# Changing a nanobody against futalosine hydrolase

Our target was futalosine hydrolase from the Terrabacteria group, possibly a single domain of it: MNLLVVTAVQAELDALGVDGLVGGVGPVAAAVSTAMALGSGTYDLVLSTGLAGGFAGRAPIGSIVVADTVRWADLGADTDEGFLDLAGLGLAGGDVLASPGGRWVTDALDLPVLTGEILTLSTMTGTDRRGAELASVHPSAVAEAMEGYGVAWAAQAAGVPWAELRAISNLVGRRDRSAWNIPLAFESLRTAVAALVRATVDS

Our starting binder was this nanobody: DVQLQASGGGSVQAGGSLRLSCVASQNIRSFFITGWYRQVPGSQRERVALIFADETGYAGSVEGRFTISRDNAKNSIYLQMNNLKPEDSAVYYCRAVDRKAYWGQGTQVTVSS

Predicted starting complex, target first:
Amino acid sequence: MNLLVVTAVQAELDALGVDGLVGGVGPVAAAVSTAMALGSGTYDLVLSTGLAGGFAGRAPIGSIVVADTVRWADLGADTDEGFLDLAGLGLAGGDVLASPGGRWVTDALDLPVLTGEILTLSTMTGTDRRGAELASVHPSAVAEAMEGYGVAWAAQAAGVPWAELRAISNLVGRRDRSAWNIPLAFESLRTAVAALVRATVDS
Amino acid sequence: DVQLQASGGGSVQAGGSLRLSCVASQNIRSFFITGWYRQVPGSQRERVALIFADETGYAGSVEGRFTISRDNAKNSIYLQMNNLKPEDSAVYYCRAVDRKAYWGQGTQVTVSS
């Protein structure tokens, strides 16, 4: 199985030690870079991967999460009565994508993983108030990051299955870098992605 | 062990149609990916059409002309190939992937101008 591994930045790809694509930060760069790679190569599965923020009580620091769904959670309208997603605006859906590859990834890892919704945001959460709002509106969300929807959309448009796998480096909320554990998250991520790459050689 | 039996290849003129069939020795819904790949001598195998979960995906070069389908009762996948072009000439392989990858035997498709 030919796997396209996509990370946002070179530091993430270097930490994994595997062949892959540095797709850029945010859903737009990730979508464009992934679409171009899929247009020029033959791939069977696209993996969006890297670090993420975990929702408190749902995904602790150091854990691995695999998306059941990916949601572009800040695509909509911010109003005095709250956030309106595409459905709330009366627009056609598509801000939530079910992962066709998530179950295969979870089974292939043979490791403890958490599953749920991974949010894609263009503005990462840096306040406890915003973190609590997102957790309340999205009770199935386990993590937030910036690229997953972009990679997922590009893969879907190319007719290739996709998955998102993240290692949790910090909890969603107030930006307190002293509570982050990037080295632990990279260690977890490298272990998980190495196991997945071995499974793709056998498949 | 899973066995895949591909059939339906042949020779046609450009603009013609063929239907490929692949029969699996076990439940076709148990696989993560099932689909068709093709290979021209001296090139890598390329993806043609996939079924994954309840979705389908096509290579850009065949979209709109080829249709992949699945019959769970017969443990089979099919590739309906319409409006065939000389560049569609290749050996076509069916594939199934779960924990392991399984390949069918190739079936030759030849499209003459």
């Amino acid at each position: 199985m030919n796997l396209l591994v996509v990370t946002a930045v070179q530091a993430e790809l270097d930490a994994l030690g595997v062949d892959g694509l540095v797709g850029g930060v945010g859903p737009v760069a990730a979508a464009v870079s992934t679409a171009m790679a899929l247009g020029s190569g033959t791939y069977d599965l696209v993996l969006s991967t890297g670090l993420a923020g975990g929702f408190a009580g749902r995904a602790p620091i150091g854990s691995i999460v695999v998306a059941d769904t990916v949601r572009w959670a800040d695509l909509g309208a911010d109003t005095d009565e709250g956030f309106l997603d595409l459905a709330g605006l009366g627009l056609a859906g598509g801000d939530v994508l079910a992962s066709p590859g998530g179950r295969w990834v979870t089974d292939a890892l043979d490791l403890p993983v958490l599953t749920g919704e991974i949010l894609t945001l263009s503005t990462m959460t840096g306040t406890d108030r915003r973190g609590a709002e997102l957790a309340s509106v999205h009770p199935s969300a386990v993590a937030e990051a910036m690229e997953g929807y972009g990679v997922a959309w590009a893969a879907q448009a190319a007719g290739v299955p996709w998955a998102e796998l993240r290692a949790i480096s910090n909890l969603v909320g107030r930006r307190d870098r002293s509570a982050w554990n990037i080295p632990l998250a990279f260690e977890s991520l490298r272990t998980a992605v190495a196991a997945l790459v071995r499974a793709t050689v056998d498949s | 062990d899973v066995q895949l039996q591909a059939s339906g290849g042949g020779s046609v003129q450009a603009g013609g149609s063929l239907r490929l069939s692949c029969v699996a020795s076990q439940n076709i819904r148990s696989f993560f990916i099932t689909g068709w790949y093709r290979q021209v001598p001296g090139s890598q195998r390329e993806r043609v059409a996939l079924i994954f979960a309840d979705e389908t995906g096509y290579a850009g070069s065949v979209e709109g002309r080829f249709t992949i389908s699945r019959d769970n009762a017969k443990n089979s996948i099919y590739l309906q190939m319409n409006n065939l072009k000389p560049e569609d000439s290749a050996v076509y392989y069916c594939r199934a992937v779960d924990r392991k990858a399984y390949w069918g035997q190739g079936t030759q498709v030849t499209v003459s101008s």

The site combined a largely nonpolar patch (target Met1, Pro100, Trp104 and the loop from Gly159 to Pro161) with the acidic Asp44. Binder Phe32, Ile33, Phe52 and Val97 covered the patch, while binder Tyr37 and Arg95 made polar contacts with that aspartate. Numbering ran sequentially along each chain, without an antibody scheme.

Every structure and binding outcome here was a computer prediction, not an observation.

## Ala53Glu and Arg99Lys

We began with binder Ala53 in CDR2, which grazed target Pro100, and Arg99 in CDR3, which hydrogen-bonded to the backbone of target Asp107. Modelled against the target, the Ala53Glu and Arg99Lys mutant showed a large gain in affinity, and it became the baseline.

Lys99 now lay against target Ala108 and Ala199, while Glu53 still only grazed Pro100. Binder Tyr37 gained contact with target Thr42, and binder Val97 with target Asp44. Binder Asp98 exchanged its backbone hydrogen bond to target Trp104 for a side-chain one. Lysine's methylenes may have suited the small alanines, but neither change was tested alone.

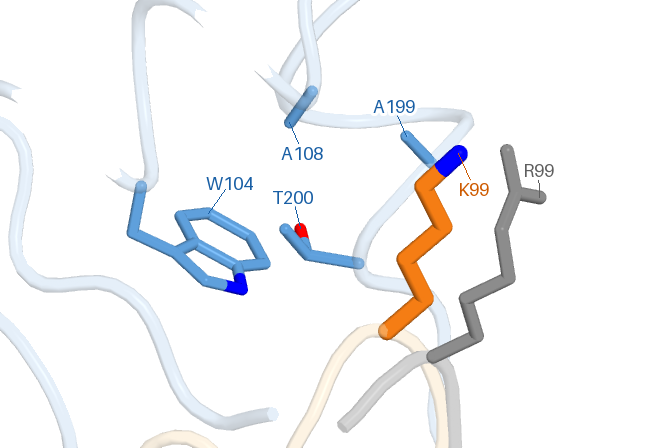
Arg99Lys, with the old binder laid onto the new pose, the old side chain gray, the new one orange, and target Trp104, Ala108, Ala199 and Thr200 blue. In every panel, a dashed line is a polar contact in that particular model; the description keeps to bonds found in a majority of the models.

## Glu55Asp and Gly57Phe

In CDR2, binder Glu55 brushed target Pro100, and binder Gly57 brushed target Gly159. With a shorter acid at 55 and a ring at 57, the complex was predicted to hold far less tightly than the baseline. No reliable pose emerged to show why, and both changes were dropped.

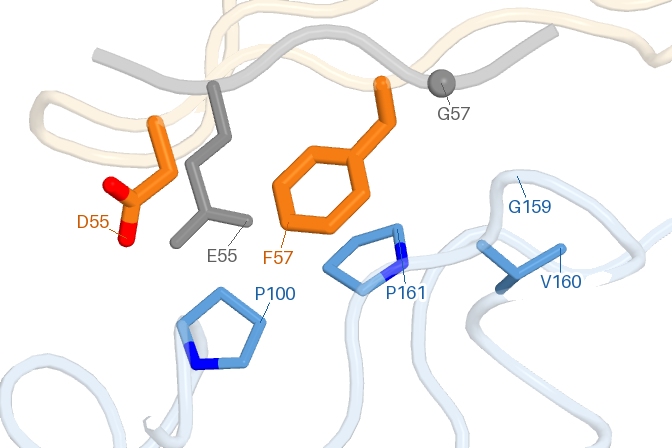
Gly57Phe and Glu55Asp beside target Pro100, Gly159, Val160 and Pro161.

## Gly57Phe and Asp98Gly

This mutant again put phenylalanine beside target Gly159, and removed the binder Asp98 side chain that bonded to target Trp104. Predicted binding was severely impaired. The binder could not be placed with confidence, though a lost hydrogen bond and a floppier CDR3 were plausible costs.

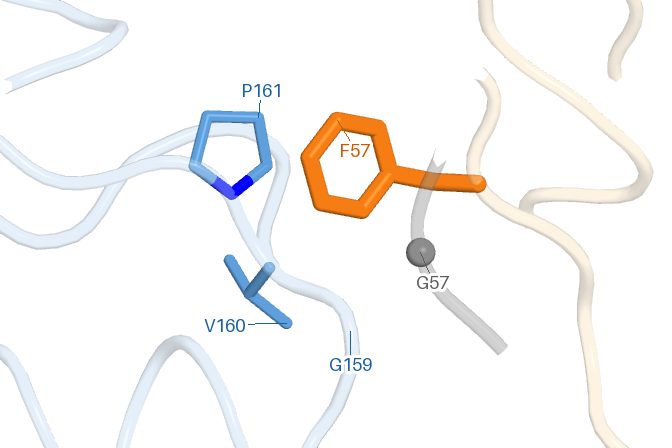
Gly57Phe with target Gly159, Val160 and Pro161.

## Tyr58Phe, Ala59Ser and Tyr102Arg

Binder Tyr58 lightly touched target Ala158 and Gly159, whereas binder Ala59 and Tyr102 had no lasting partners. There was reason to expect that changing them to phenylalanine, serine and arginine made binding much weaker.

Contacts at these positions stayed the same, but binder Phe32 lost target Pro100, and binder Asp98 lost its bond to target Trp104. The harm may therefore have been indirect, through the way the loops sat.

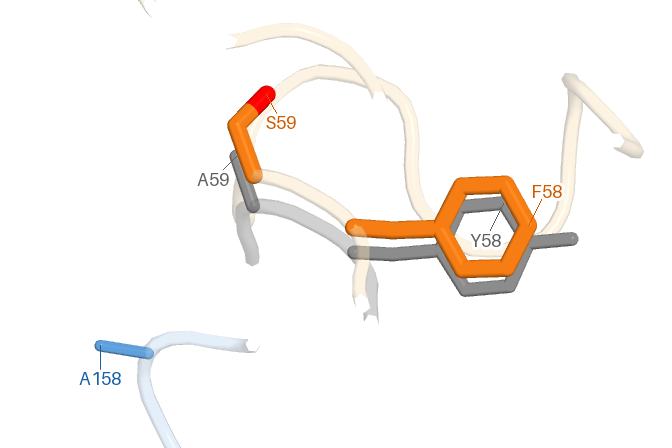
Tyr58Phe and Ala59Ser with target Ala158.

## Tyr58Trp, Val97Ala and Ala101Leu

Here binder Tyr58, skimming target Ala158 and Gly159, grew larger, as did binder Ala101, skimming target Met1. Binder Val97, which rested on target Met1 and Asp44, shrank. The computed effect on binding was strongly negative. Trimming the valine may have cost useful packing, but the pose was too uncertain to tell.

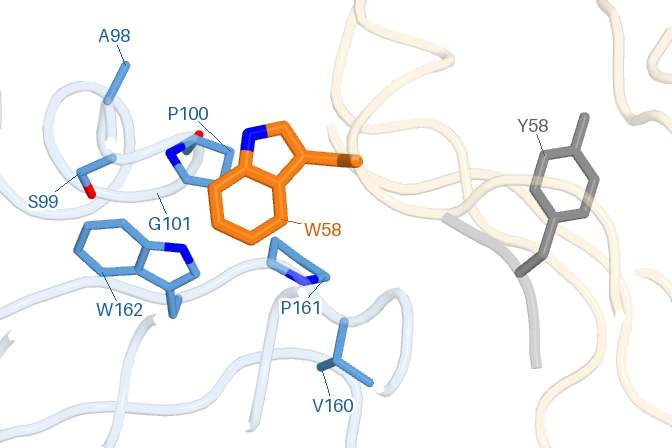
Tyr58Trp laid onto the earlier design's pose, with target residues including Pro100, Pro161 and Trp162.

## Gly57Arg, Ala59Glu and Asp98Ile

Charges replaced binder Gly57, near target Gly159, and binder Ala59, which had no steady contact. Isoleucine replaced Asp98, the partner of target Trp104. Against the target, this mutant showed a large predicted loss in affinity. It gave no dependable pose, so the new charges could not be separated from isoleucine's lack of a hydrogen-bonding side chain.

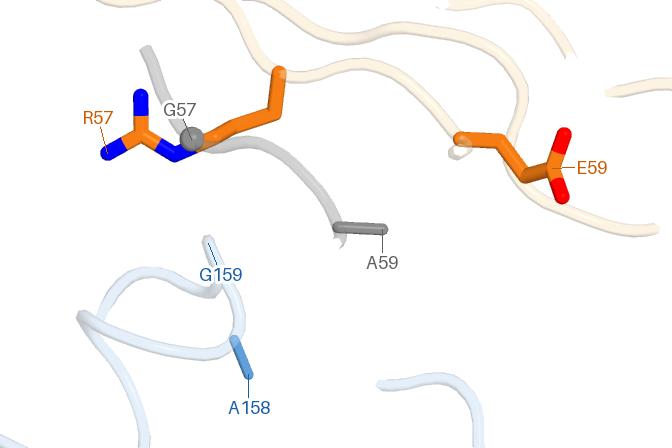
Gly57Arg and Ala59Glu with target Ala158 and Gly159.

## Ile33Val, Asp98Val and Tyr102His

In CDR1, binder Ile33 sat against target Asp44 and Pro161. It became valine, as did Asp98, bonded to target Trp104, while the binder's noncontacting Tyr102 became histidine. The modelled complex bound far less tightly than the baseline. Its geometry was unresolved, but thinner packing and a missing polar group could both have contributed.

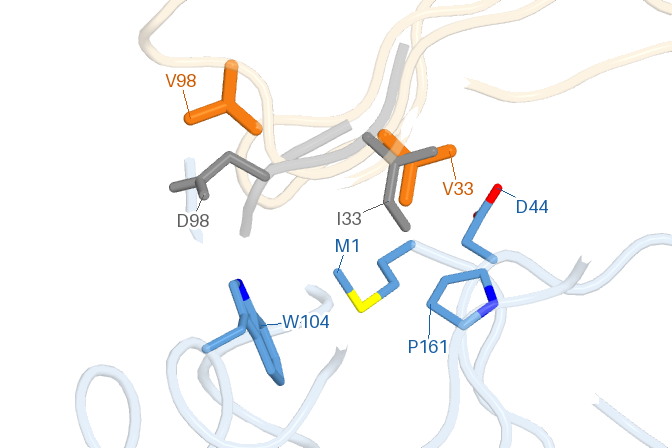
Ile33Val and Asp98Val with target Met1, Asp44, Trp104 and Pro161.

## Phe32Ile and Gly57Phe

Binder Phe32 in CDR1 nestled among target Met1, Leu45, Pro100, Gly101, Trp104 and Pro161, while binder Gly57 just reached target Gly159. Under Phe32Ile and Gly57Phe, computed binding was greatly impaired. No trustworthy arrangement was found. Perhaps, in this setting, the new ring failed to make up for the one removed.

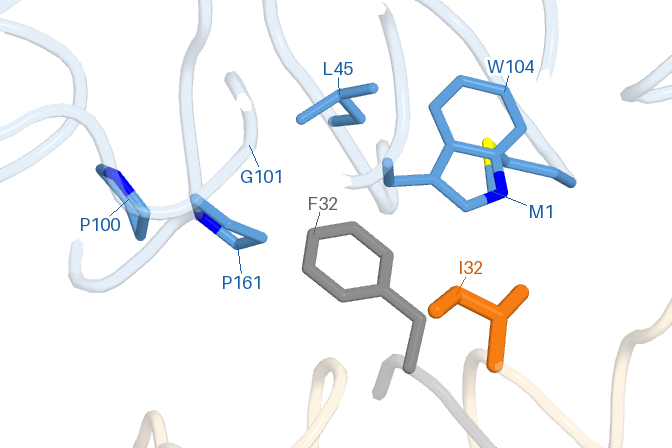
Phe32Ile among target Met1, Leu45, Pro100, Gly101, Trp104 and Pro161.

## Phe32Ile and Asp98Gly

Both binder residues met target Trp104, Phe32 as part of its broad packing and Asp98 through a hydrogen bond. We had reason to expect much weaker binding with isoleucine and glycine in their places. The pose was uncertain, but disturbing CDR1 and CDR3 together may have loosened the hold around that tryptophan.

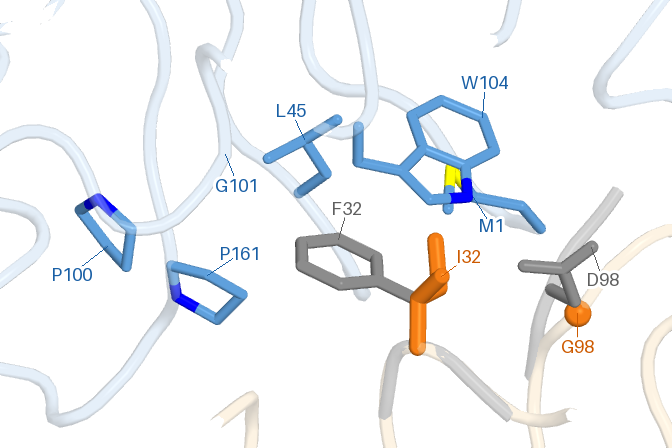
Phe32Ile and Asp98Gly laid onto the earlier design's pose, with target residues including Met1, Trp104 and Pro161.

## Phe32Pro, Glu53Lys and Ala101Asp

Proline replaced binder Phe32 on the nonpolar patch, Glu53 reversed its charge near target Pro100, and Ala101 became acidic near target Met1. The predicted effect was sharply negative, with no credible pose. Proline might have distorted CDR1, although either new charge could also have mattered.

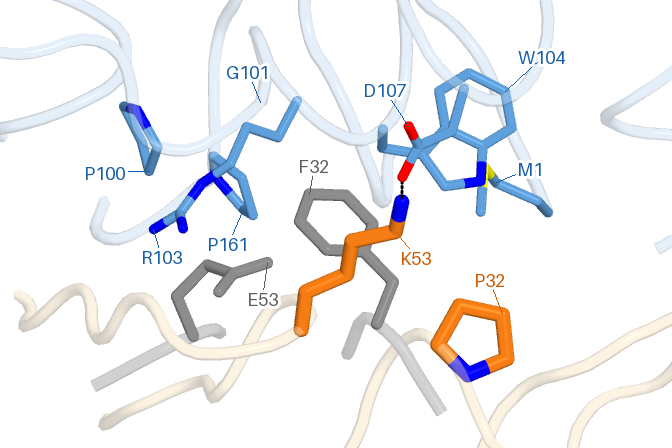
Phe32Pro and Glu53Lys with target residues including Pro100, Arg103, Trp104 and Asp107.

## Arg95His and Ala101His

Binder Arg95 formed a salt bridge with target Asp44, and binder Ala101 skimmed target Met1. Modelled against the target, the double histidine mutant showed a large loss in affinity. Its placement was unreliable, but histidine, shorter than arginine and mostly neutral, probably could not sustain the bridge.

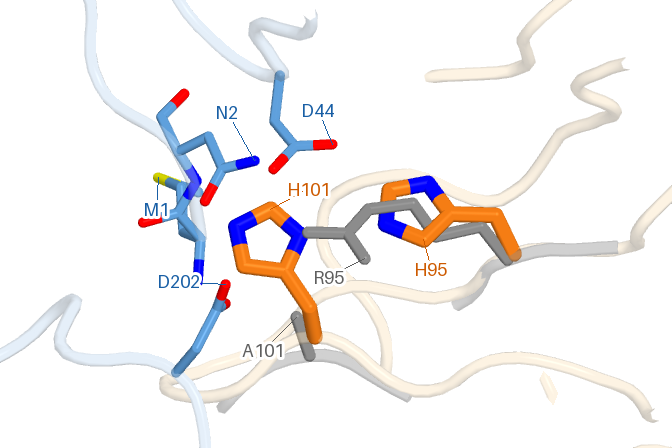
Arg95His and Ala101His laid onto the earlier design's pose, with target Met1, Asn2, Asp44 and Asp202.

## Phe52Ala, Arg95His and Lys99Phe

Binder Phe52 covered target Pro100 and Gly159 through Pro161, Arg95 paired with target Asp44, and Lys99 lay on target Ala108 and Ala199. With all three changed, the complex was expected to bind far less tightly than the baseline. No clear pose emerged. Losing both a packed ring and a salt bridge was a likely burden.

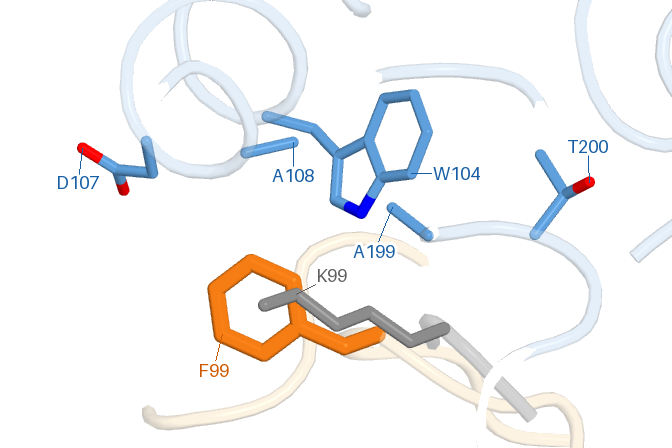
Lys99Phe with target Trp104, Asp107, Ala108, Ala199 and Thr200.

## Ile33Trp, Tyr58Ile and Lys99Ile

Tryptophan replaced binder Ile33 against target Asp44 and Pro161. Isoleucines replaced Tyr58, near target Ala158 and Gly159, and Lys99, on target Ala108 and Ala199. Binding was predicted to be badly impaired. Crowding by the tryptophan was one possibility, though there was no firm structure to check it against.

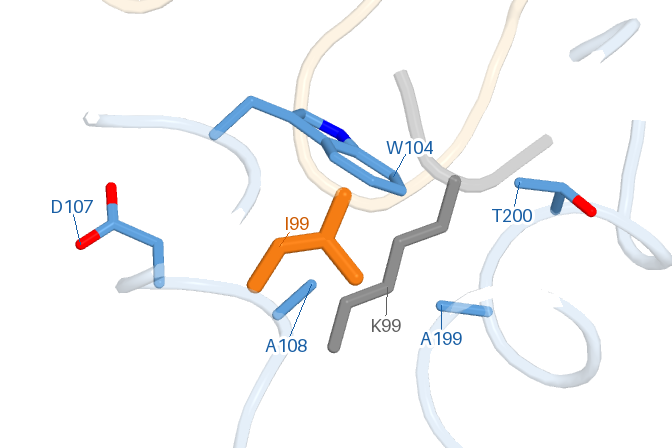
Lys99Ile with target Trp104, Asp107, Ala108, Ala199 and Thr200.

## Leu50Met and Gly57Phe

In CDR2, binder Leu50 made only glancing contact with target Gly159 and Pro161, as binder Gly57 did with Gly159. There was reason to expect that Leu50Met and Gly57Phe left binding neither appreciably stronger nor weaker, so the baseline stayed.

The pose, however, shifted. Met50 settled on target Pro161, and Phe57 covered target Pro100 and Gly159 through Pro161. Binder Arg47 gained a hydrogen bond to the backbone of target Gly159. Binder Phe52 took over target Leu45 and Gly101 from binder Phe32, which also lost target Pro100. The gains in CDR2 apparently offset the losses in CDR1.

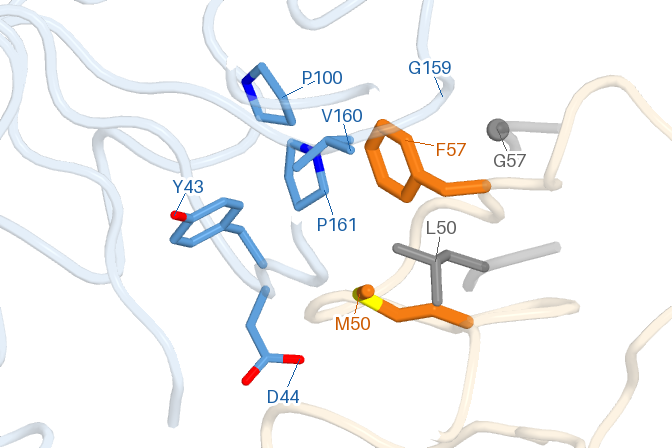
Gly57Phe and Leu50Met with target residues including Pro100, Gly159, Val160 and Pro161.

## Phe32Glu, Asp98Glu and Tyr102Ala

Glutamates replaced binder Phe32, on the nonpolar patch, and Asp98, bonded to target Trp104. Binder Tyr102, with no steady partner, became alanine. The computed effect was heavily negative. No pose was convincing, but burying a charge at position 32 would probably have been costly.

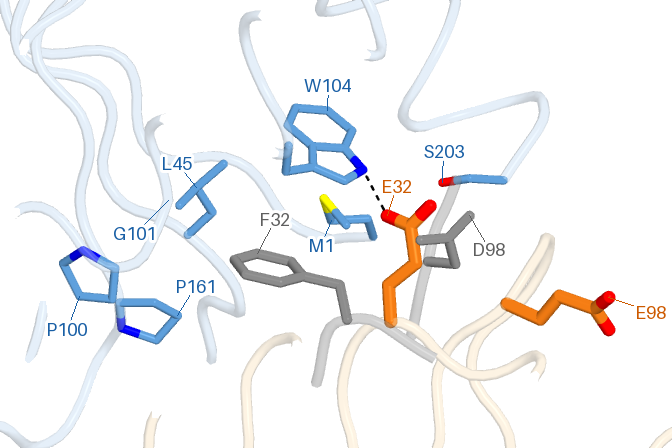
Phe32Glu and Asp98Glu with target residues including Met1, Leu45, Trp104 and Pro161.

## Asp98Glu and Lys99Leu

This mutant lengthened the binder acid that bonded to target Trp104 and put leucine where lysine met target Ala108 and Ala199. Against the target, it showed a large predicted drop in affinity. Keeping an acid at 98 was not enough here, and without a reliable pose the cause stayed open.

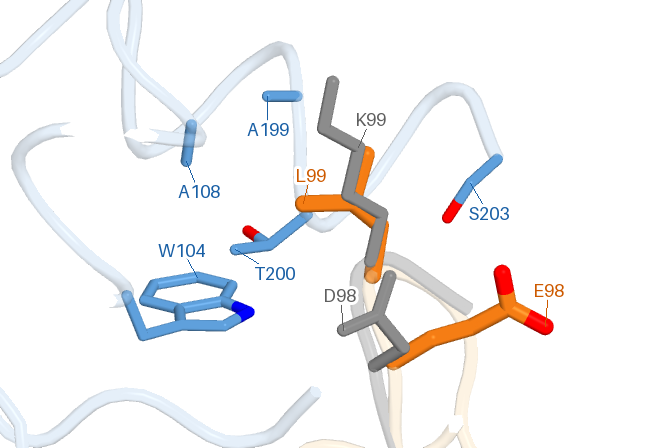
Lys99Leu and Asp98Glu with target residues including Trp104, Ala108 and Ala199.

## Phe32Ile, Leu50Met and Gly57Phe

In the baseline, binder Phe32 still spanned the nonpolar patch, while Leu50 and Gly57 only skirted the target loop around Gly159. With isoleucine, methionine and phenylalanine in their places, the complex was predicted to bind more tightly, and this mutant became the baseline.

The pose shifted, with Ile32 on target Met1 and Trp104, Met50 on target Pro161, and Phe57 across target Pro100 and Gly159 through Pro161. Binder Phe52 reached target Leu45, and binder Arg47 bonded to the backbone of target Gly159. Binder Ile33 traded target Pro161 for Met1, and binder Tyr37 and Arg45 let go of target Thr42.

Two earlier mutants helped us read this. Without Leu50Met, the other two changes had fared far worse, so methionine was decisive in this combination, perhaps because its flexible chain accommodated the shift. Without Phe32Ile, the result had been about even, suggesting that the smaller side chain fitted better once CDR2 occupied more of the patch.

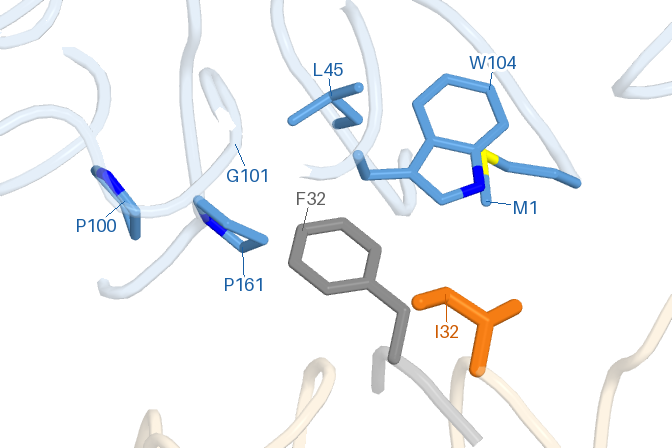
Phe32Ile with target Met1, Leu45, Pro100, Gly101, Trp104 and Pro161.

## Ser30Arg and Asp98Gly

In the new baseline, neither binder Ser30 in CDR1 nor Asp98 held a steady target contact. Under Ser30Arg and Asp98Gly, predicted binding was impaired, and the changes were dropped. Neither new residue engaged the target, so the contacts offered no explanation.

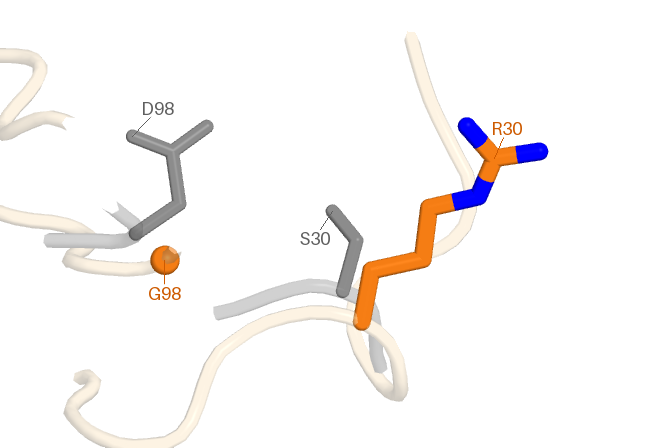
Asp98Gly and Ser30Arg, with no target residue close enough to draw.

## The design and its target

The best design carried Phe32Ile, Leu50Met, Ala53Glu, Gly57Phe and Arg99Lys. It was predicted to bind far better than the start, with moderate confidence in its modelled interface.

Its sequence was: DVQLQASGGGSVQAGGSLRLSCVASQNIRSFIITGWYRQVPGSQRERVAMIFEDETFYAGSVEGRFTISRDNAKNSIYLQMNNLKPEDSAVYYCRAVDKKAYWGQGTQVTVSS

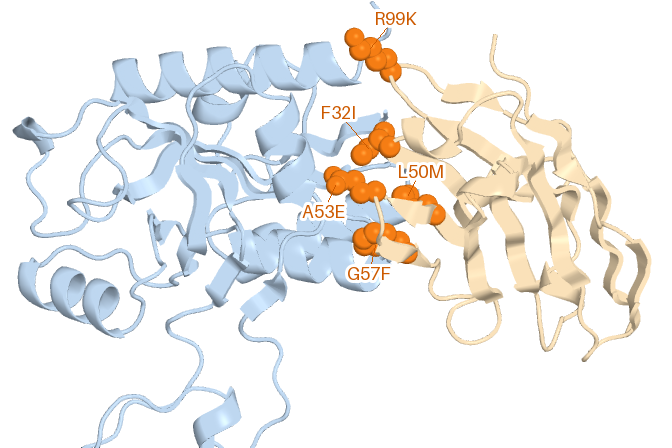
The whole final complex, with the target pale blue, the binder pale orange and the side chains that differ from the start as orange spheres.

So what did the predictions favor? Above all, they favored nonpolar cover from CDR2. That meant an aromatic ring at binder 57 over target Pro100 and the Gly159 loop, another at 52 against target Leu45, Gly101, Trp104 and Pro161, and a flexible methionine at 50 on target Pro161. Branched aliphatic residues at binder 32, 33 and 97 gathered around target Met1.

Polar contacts completed the site. Binder Arg95 supplied a long, positive partner for target Asp44. Binder Arg47 bonded to the target backbone at Ala158 and Gly159, and binder Glu53 did so at Trp104.

The predictions disfavored mutants with proline or a charge at binder 32, alanine at 52, histidine at 95 or hydrophobic residues at 99. The same held for every mutant that replaced binder Ile33, Tyr58 or Asp98, although all these changes came with others. Finally, they favored taking Ile32, Met50 and Phe57 as a set, since neither tested pair from that trio improved on the baseline.